# A nanobody against an Aha1-like domain

The surface covered by this nanobody centred on a helix, with a strand on one side and a hydrophobic pocket on the other. It belonged to a Bacteroidota protein containing an Activator of Hsp90 ATPase homologue 1/2-like C-terminal domain.

Target sequence: MAKIIRHQFFYSHPQETVWEYLTKPELMEQWLMKNDFQPIIGQDFQFRTNPIPGLNFDGIFYCKVLEIVPFSRLSYSWKSGPGEGKITLDSIVIWELKPTDKGTEVFLEHSGFAKKENLDFYNGLYTGWLEKFDKIKNLLDAAEHGTINA

Starting nanobody: QVQLVESGGGLVQAGGSLRLSCAASGSTSSIKVTGWYRQAPGKQRELVAAINSKGLYSYADSVKGRFTISRGNAKNTVYLQMNSLSVEDTAVYYCAAKPLSLGFMIPSGGKYGYWGQGTQVTVSS

Predicted starting complex, target first:
Amino acid sequence: MAKIIRHQFFYSHPQETVWEYLTKPELMEQWLMKNDFQPIIGQDFQFRTNPIPGLNFDGIFYCKVLEIVPFSRLSYSWKSGPGEGKITLDSIVIWELKPTDKGTEVFLEHSGFAKKENLDFYNGLYTGWLEKFDKIKNLLDAAEHGTINA
Amino acid sequence: QVQLVESGGGLVQAGGSLRLSCAASGSTSSIKVTGWYRQAPGKQRELVAAINSKGLYSYADSVKGRFTISRGNAKNTVYLQMNSLSVEDTAVYYCAAKPLSLGFMIPSGGKYGYWGQGTQVTVSS
């Protein structure tokens, strides 16, 4: 059975503001990782962090933008491995935003954990995404109150 | 430095309900996410639900709509309410915590996190 991560969160902030935190590399770096994302379908980009040799992870996620519907939907591939061209996780991240009268609902789907060796990545990313949504909330709240310096 | 203790397991008939508790003690301010995992005989341990320190939560597909994770008023206790139980839910249920110092990719619970001892849930037909 393939495992799929599904998270649903609510932010009391406008859809366009939440979207900026998913699509501007300088904002994504504050809550996720250093990156060279560009909102262009077909664009290759990377997230970069520290290697973890014990997990056969070279510190790089190799990604390609798959879909963009402005303010509503973003998807990209998410590949990782030990480096030197080897890929051990080949997955897809999908973001969806739905506006409400009080803010924005955010849906995350991370799929492609089909192999038994992907279980550790599934477990780590499942809880890791949950941590990162809290960071987004803190940044959104701080920016509204003017406490984040550029 | 963090200790986790599960309780509330037991024997229940199919269709029934149980409420599991995970009580944390020690350096609990370092906990960012608490998860419930389960391991059925002959199967790998699987994540069931997780909740972060701010109350955001999520569920595995297999339990969505039937299980509810929540945090107690004291914040050191996490609950798993399990409704509409079936034989497939029979397992040892573990709580696990991911401390602040672990990175995004590090699994909760595994060799890098804190685990409870587990509590048996048995669903009879």

All structures and effects on binding were computational predictions, not measurements. Residues are numbered sequentially along each chain, not by an antibody scheme. Every substitution was in the nanobody, and each mutant was built on and compared with the baseline, the best design up to that point.

## The helix face and neighbouring strand

K54R/S108K ranked lower than the starting design and was dropped. In CDR2, K54 had rested against target D134, while S108 in CDR3 had only grazed target T127. The mutant could not be placed reliably, leaving it unclear which longer, positively charged side chain was responsible.

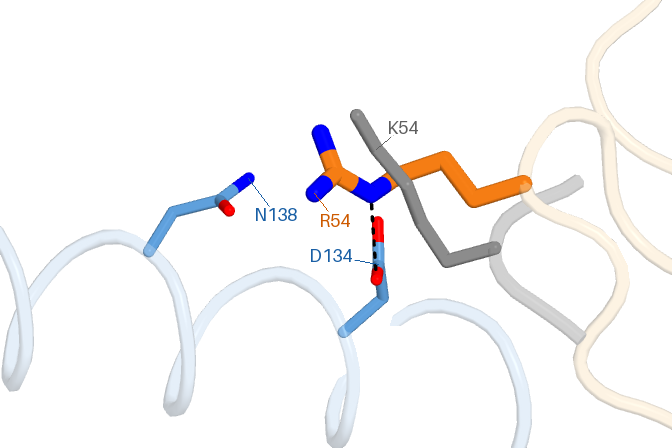
K54R beside target D134 and N138, with the old side chain in gray, the new one in orange and target residues in blue. These views use one predicted model apiece and draw its polar contacts as dashes; the text counts only contacts that most of the models share.

V33I, in CDR1, left the ranking essentially unchanged, so valine stayed. Isoleucine kept the contacts with target T127 and E131 and also reached L130. Elsewhere, hydrogen bonds were both lost and gained, and the extra nonpolar contact brought no net benefit.

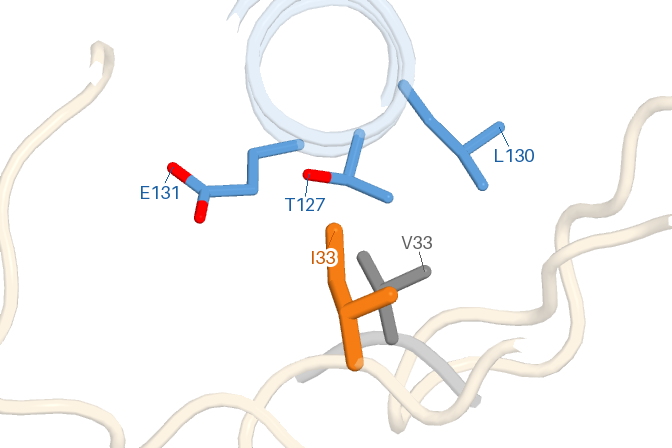
V33I with target T127, L130 and E131.

S58W, in CDR2, was computed to be strongly unfavorable and was discarded. Serine had fitted against target H7 and Y126, hydrogen bonding to both and to the backbone of R6. No dependable pose emerged for the mutant, but an indole was probably too large for this junction of strand and helix.

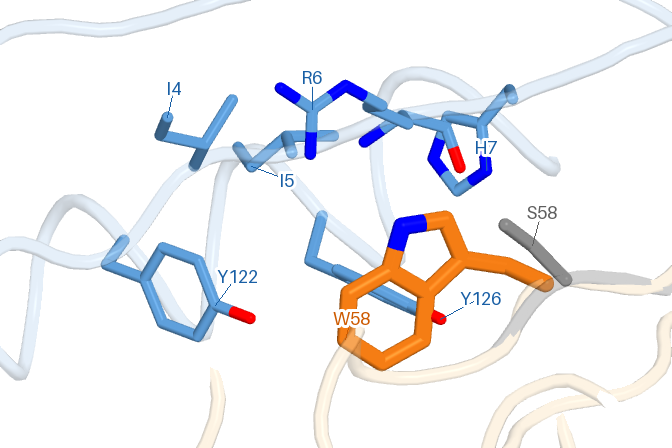
S58W laid onto the earlier design's pose, near target R6, H7, Y122 and Y126.

K98L, in CDR3, was expected to reduce affinity sharply, and lysine was retained. It had lain against target E131 and formed a salt bridge with it. Leucine cannot pair with a carboxylate, a plausible cause of the loss, although the mutant's placement was uncertain.

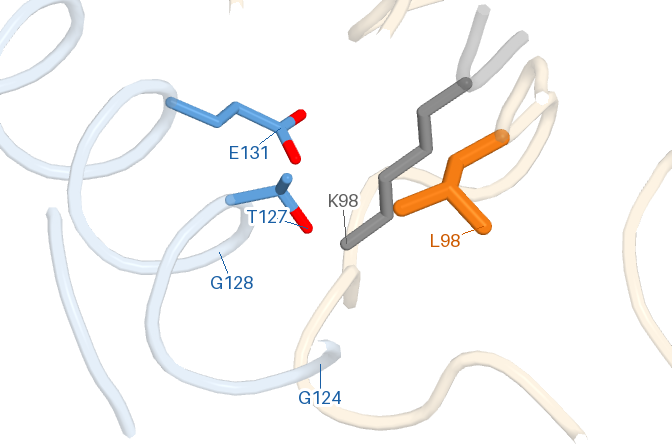
K98L with target G124, T127, G128 and E131.

With N52S, in CDR2, the modelled interaction got stronger, and this mutant became the baseline. Asparagine had hydrogen bonded to the backbone of target L130. Serine still touched L130 but bonded to target D134 instead, suggesting that a short hydroxyl side chain suited the space beside this acid. The backbone of nanobody A60 also gained a hydrogen bond to target Y126.

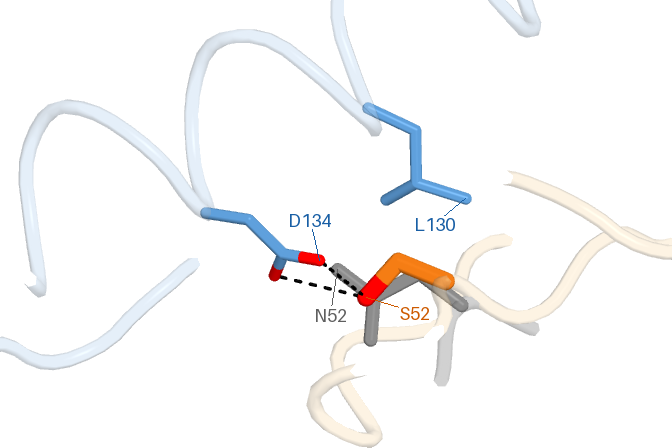
N52S with target L130 and D134.

## The hydrophobic pocket and the middle of the helix

V33G/F104L/M105W ranked far lower and was rejected. Nanobody V33 had touched target T127 and E131. In CDR3, F104 had filled the pocket lined by target L32, M33, W78, L125 and W129, while M105 had covered an adjoining patch including target I52, F57 and F121. Shrinking two side chains and enlarging the third may have spoiled the fit, but there was no trustworthy pose, and no single substitution could be blamed.

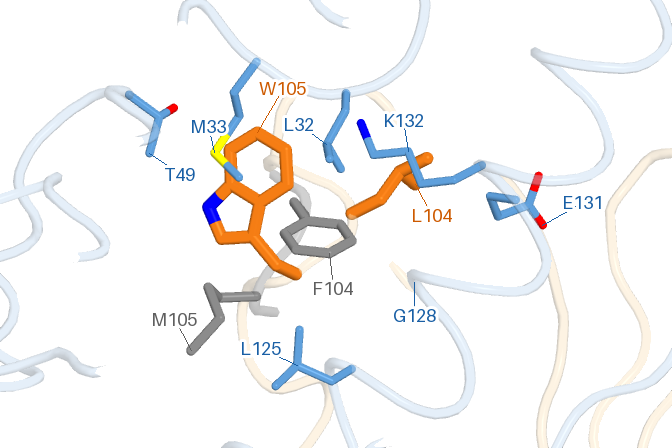
F104L and M105W among target residues including L32, M33, L125 and K132.

Y59A/S108T was computed to be highly favorable, and both substitutions entered the baseline. Position 59 in CDR2 hydrogen bonded to target Y126 through its backbone, with either side chain. T108 made closer contact with target T127 than serine had and added a hydrogen bond to it, while framework D61 settled against target R6. This mutant alone could not apportion the gain.

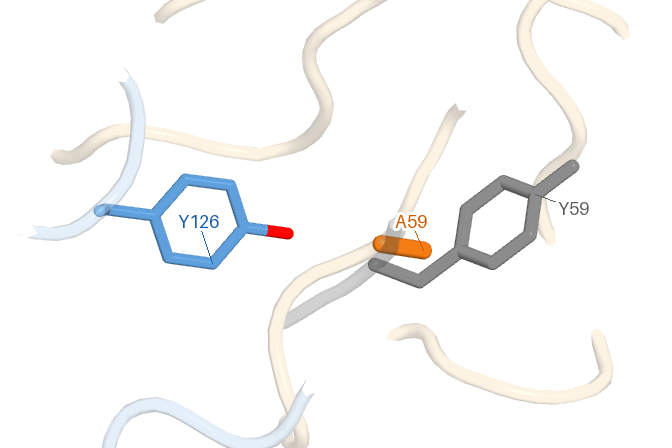
Y59A with target Y126.

T108S made no appreciable difference to the ranking, so the baseline kept threonine. Serine still touched target T127 but lacked the hydrogen bond, which therefore seemed dispensable. That pointed to Y59A as the main source of the preceding gain, although the unchanged backbone contact at position 59 did not explain why.

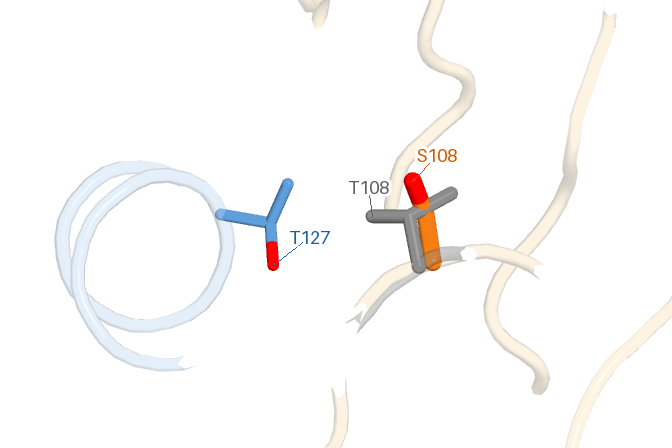
T108S with target T127.

With A59Y/F104G, the modelled interaction got much weaker, and neither substitution was kept. Y59 preserved the backbone bond to target Y126. Glycine, lacking the phenyl ring, left the pocket's hydrophobic lining and merely brushed target G124, G128, E131 and K132. Lost burial may have mattered, but the mutant also undid the apparently helpful Y59A, so the two costs could not be separated.

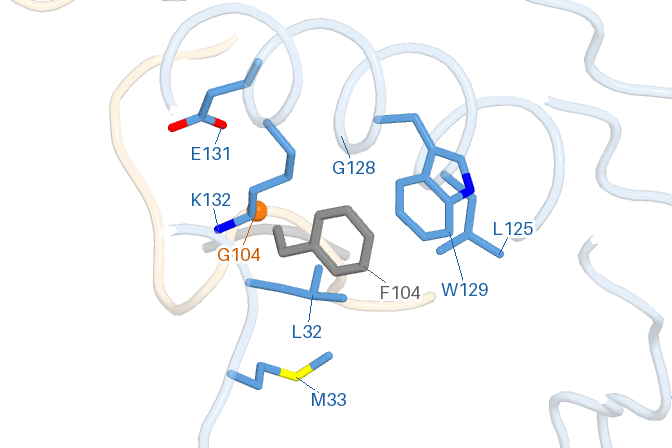
F104G at the target pocket, including L32, M33, L125 and W129.

A59Y/L100E/G110N was expected to reduce affinity and was set aside. Position 59 again kept its backbone bond. In CDR3, L100 had lacked a steady partner; glutamate formed a salt bridge with target K135 but also approached the like charge of E131. Position 110 made no lasting contact before or after. Charge repulsion, the restored tyrosine or both could have contributed.

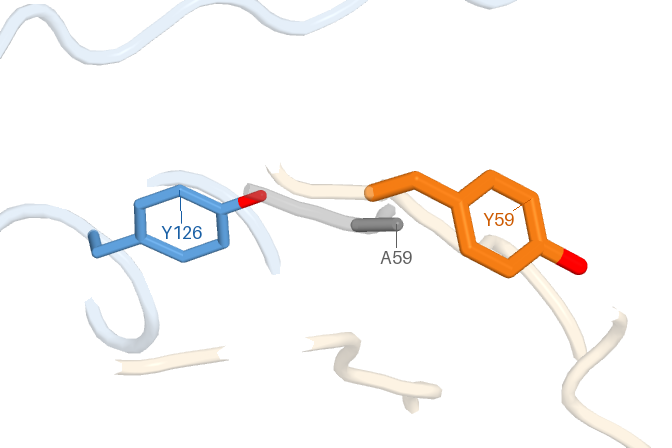
A59Y with target Y126.

## CDR2 between strand and helix

L56S ranked about level with the baseline and was not adopted. Leucine had lain against target F9, F133 and D134. Serine kept the contact with F9 and hydrogen bonded to D134, so a polar interaction may have compensated for the lost hydrophobic one.

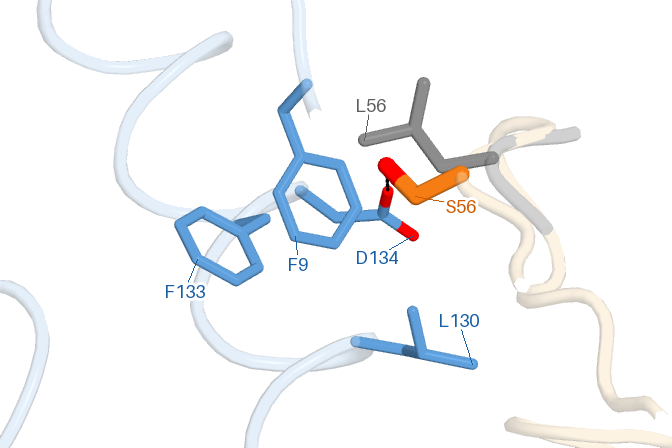
L56S with target F9, L130, F133 and D134.

S52E/S58F was computed to be very unfavorable, and both serines stayed. E52 replaced a hydrogen bond to target D134 with a nearby like charge. F58 touched target H7, Y126, T127 and L130 but made none of serine's hydrogen bonds. Either change could have hurt, and the broader contact did not make up for the damage.

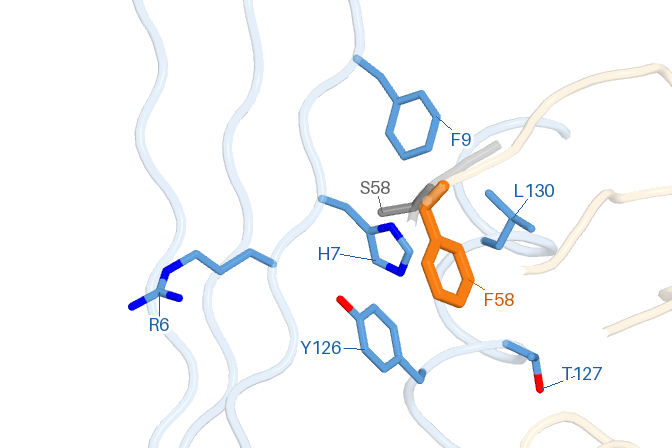
S58F among target residues including R6, H7, Y126 and L130.

## CDR3 along the helix

F104G/T108S/G110N was expected to enhance affinity, and all three substitutions were carried forward. The loop rearranged in the model. G104 made a backbone hydrogen bond to target E131, and nanobody M105 took over the pocket vacated by phenylalanine. S108 left target T127 to touch L55 and bond to D120. N110, at a previously unengaged position, hydrogen bonded to target D120 and N123, and framework Y37 and R45 also gained contacts with N123.

Each substitution had appeared earlier in a neutral or lower-ranked mutant, though F104G and G110N had then been accompanied by A59Y. Here they may have cooperated, with flexible glycine permitting a new loop path and the polar residues securing it. The credit belonged to the combination.

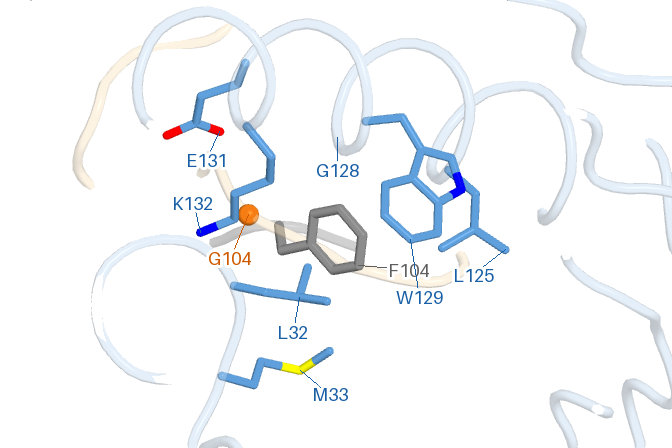
F104G with target residues including L32, M33, W129 and E131.

## CDR2 and CDR3 on either side of the helix

S52K/L56A ranked far below the baseline and was discarded. S52 had bonded to target D134, and L56 had leaned on target F9 and F133. Lysine might in principle have paired with the aspartate, but the mutant's position could not be resolved. Since position 56 had earlier tolerated serine, crowding at 52 was the likelier cause, though this was not isolated.

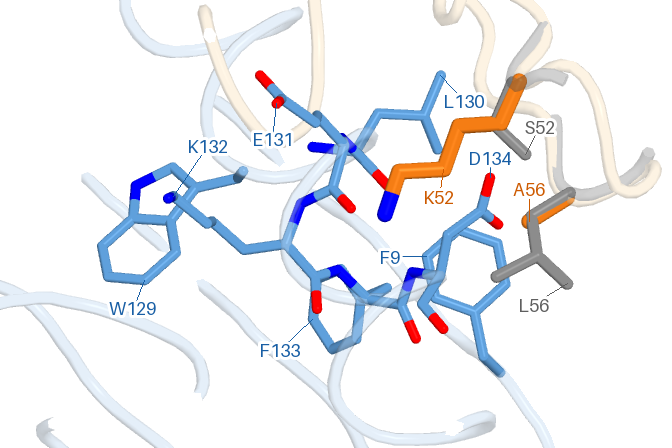
S52K and L56A laid onto the earlier design's pose, near target F9, L130, F133 and D134.

S58L/A59R/G109I made the modelled interaction much weaker and was rejected. L58 touched target H7, Y126 and L130 without serine's hydrogen bonds, and R59 lost the backbone bond to Y126. In CDR3, G109 had bonded to target D120 through its backbone, whereas isoleucine rested on target G124. All three larger residues gave up hydrogen bonds, perhaps because their bulk prevented a close approach.

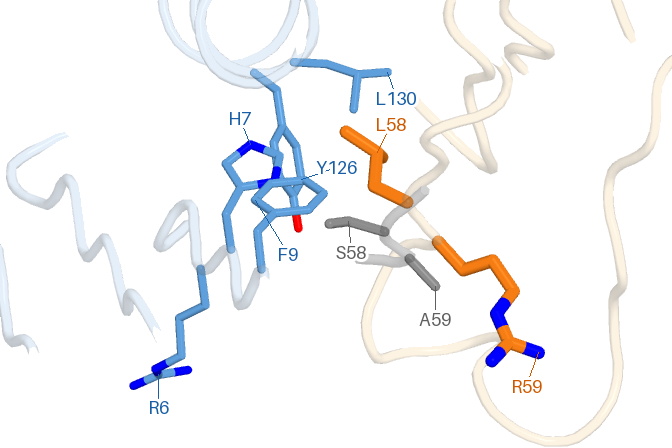
S58L and A59R with target R6, H7, F9, Y126 and L130.

L56K/M105Q was expected to reduce affinity greatly and was not kept. K56 maintained leucine's contacts with target F9 and F133. M105 had been nestled among target L32, M33, F61, W78, L125 and W129, but glutamine only skimmed L125. The contacts suggested that a polar amide was a poor occupant for this pocket, although a cost from lysine could not be excluded.

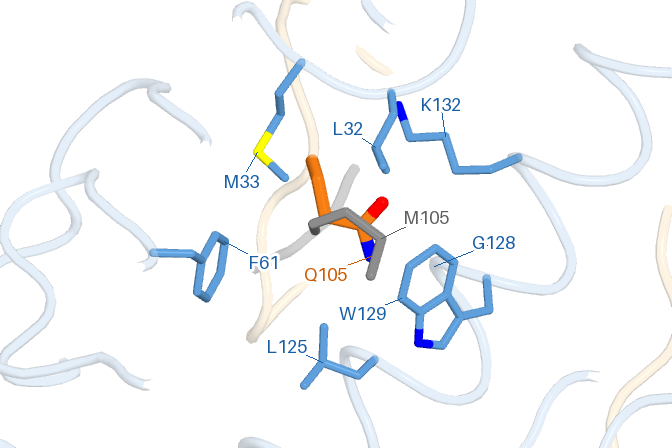
M105Q at the target pocket, including L32, M33, F61, L125 and W129.

S52Y was computed to be strongly unfavorable, so serine remained. Tyrosine spread across target L130, E131 and D134 but lost the hydrogen bond to D134. Nanobody S53 lost its own bond to that aspartate, and K32 and V33 in CDR1 lost contact with target E131. Together with the other residues tried at 52, this suggested a site best suited to a small hydrogen bond donor.

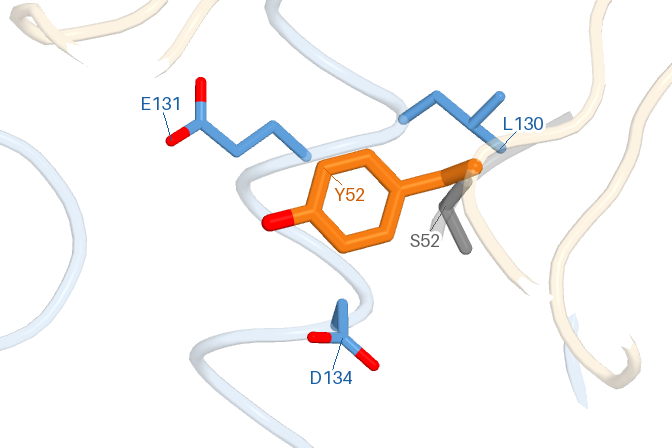
S52Y with target L130, E131 and D134.

## The interface as a whole

The best design was the baseline established by F104G/T108S/G110N. It differed from the start by N52S/Y59A/F104G/G110N, position 108 having returned to serine. It ranked far higher than the start, and its interface was predicted with confidence.

Final nanobody: QVQLVESGGGLVQAGGSLRLSCAASGSTSSIKVTGWYRQAPGKQRELVAAISSKGLYSAADSVKGRFTISRGNAKNTVYLQMNSLSVEDTAVYYCAAKPLSLGGMIPSGNKYGYWGQGTQVTVSS

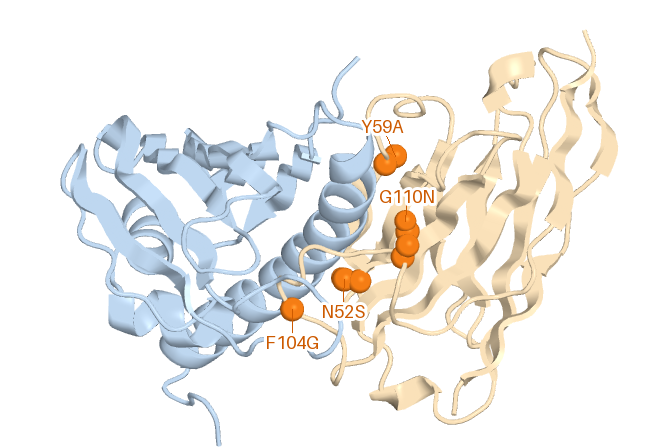
The whole final complex, with the target in pale blue, the nanobody in pale orange and side chains that differ from the start as orange spheres.

The predictions favored a hydrophobic side chain in the target pocket around L32, M33, W78 and W129, supplied first by nanobody F104 and later by M105. In the later arrangement, G104 accompanied a polar stretch of CDR3, with S108, G109 and N110 bonding to target D120. Lysine was preferred over leucine at nanobody position 98, where it had paired with target E131 in the starting design.

In CDR2, the predictions favored small residues: serine at 52 beside target D134, serine at 58 between target H7 and Y126, and alanine at 59. Nanobody positions 33 and 56 were more forgiving, accepting isoleucine and serine respectively. The changes to avoid, some seen only in combination, were bulk at 52, 58, 59 or 109, an acid facing target E131 or D134, and a polar side chain at the hydrophobic pocket.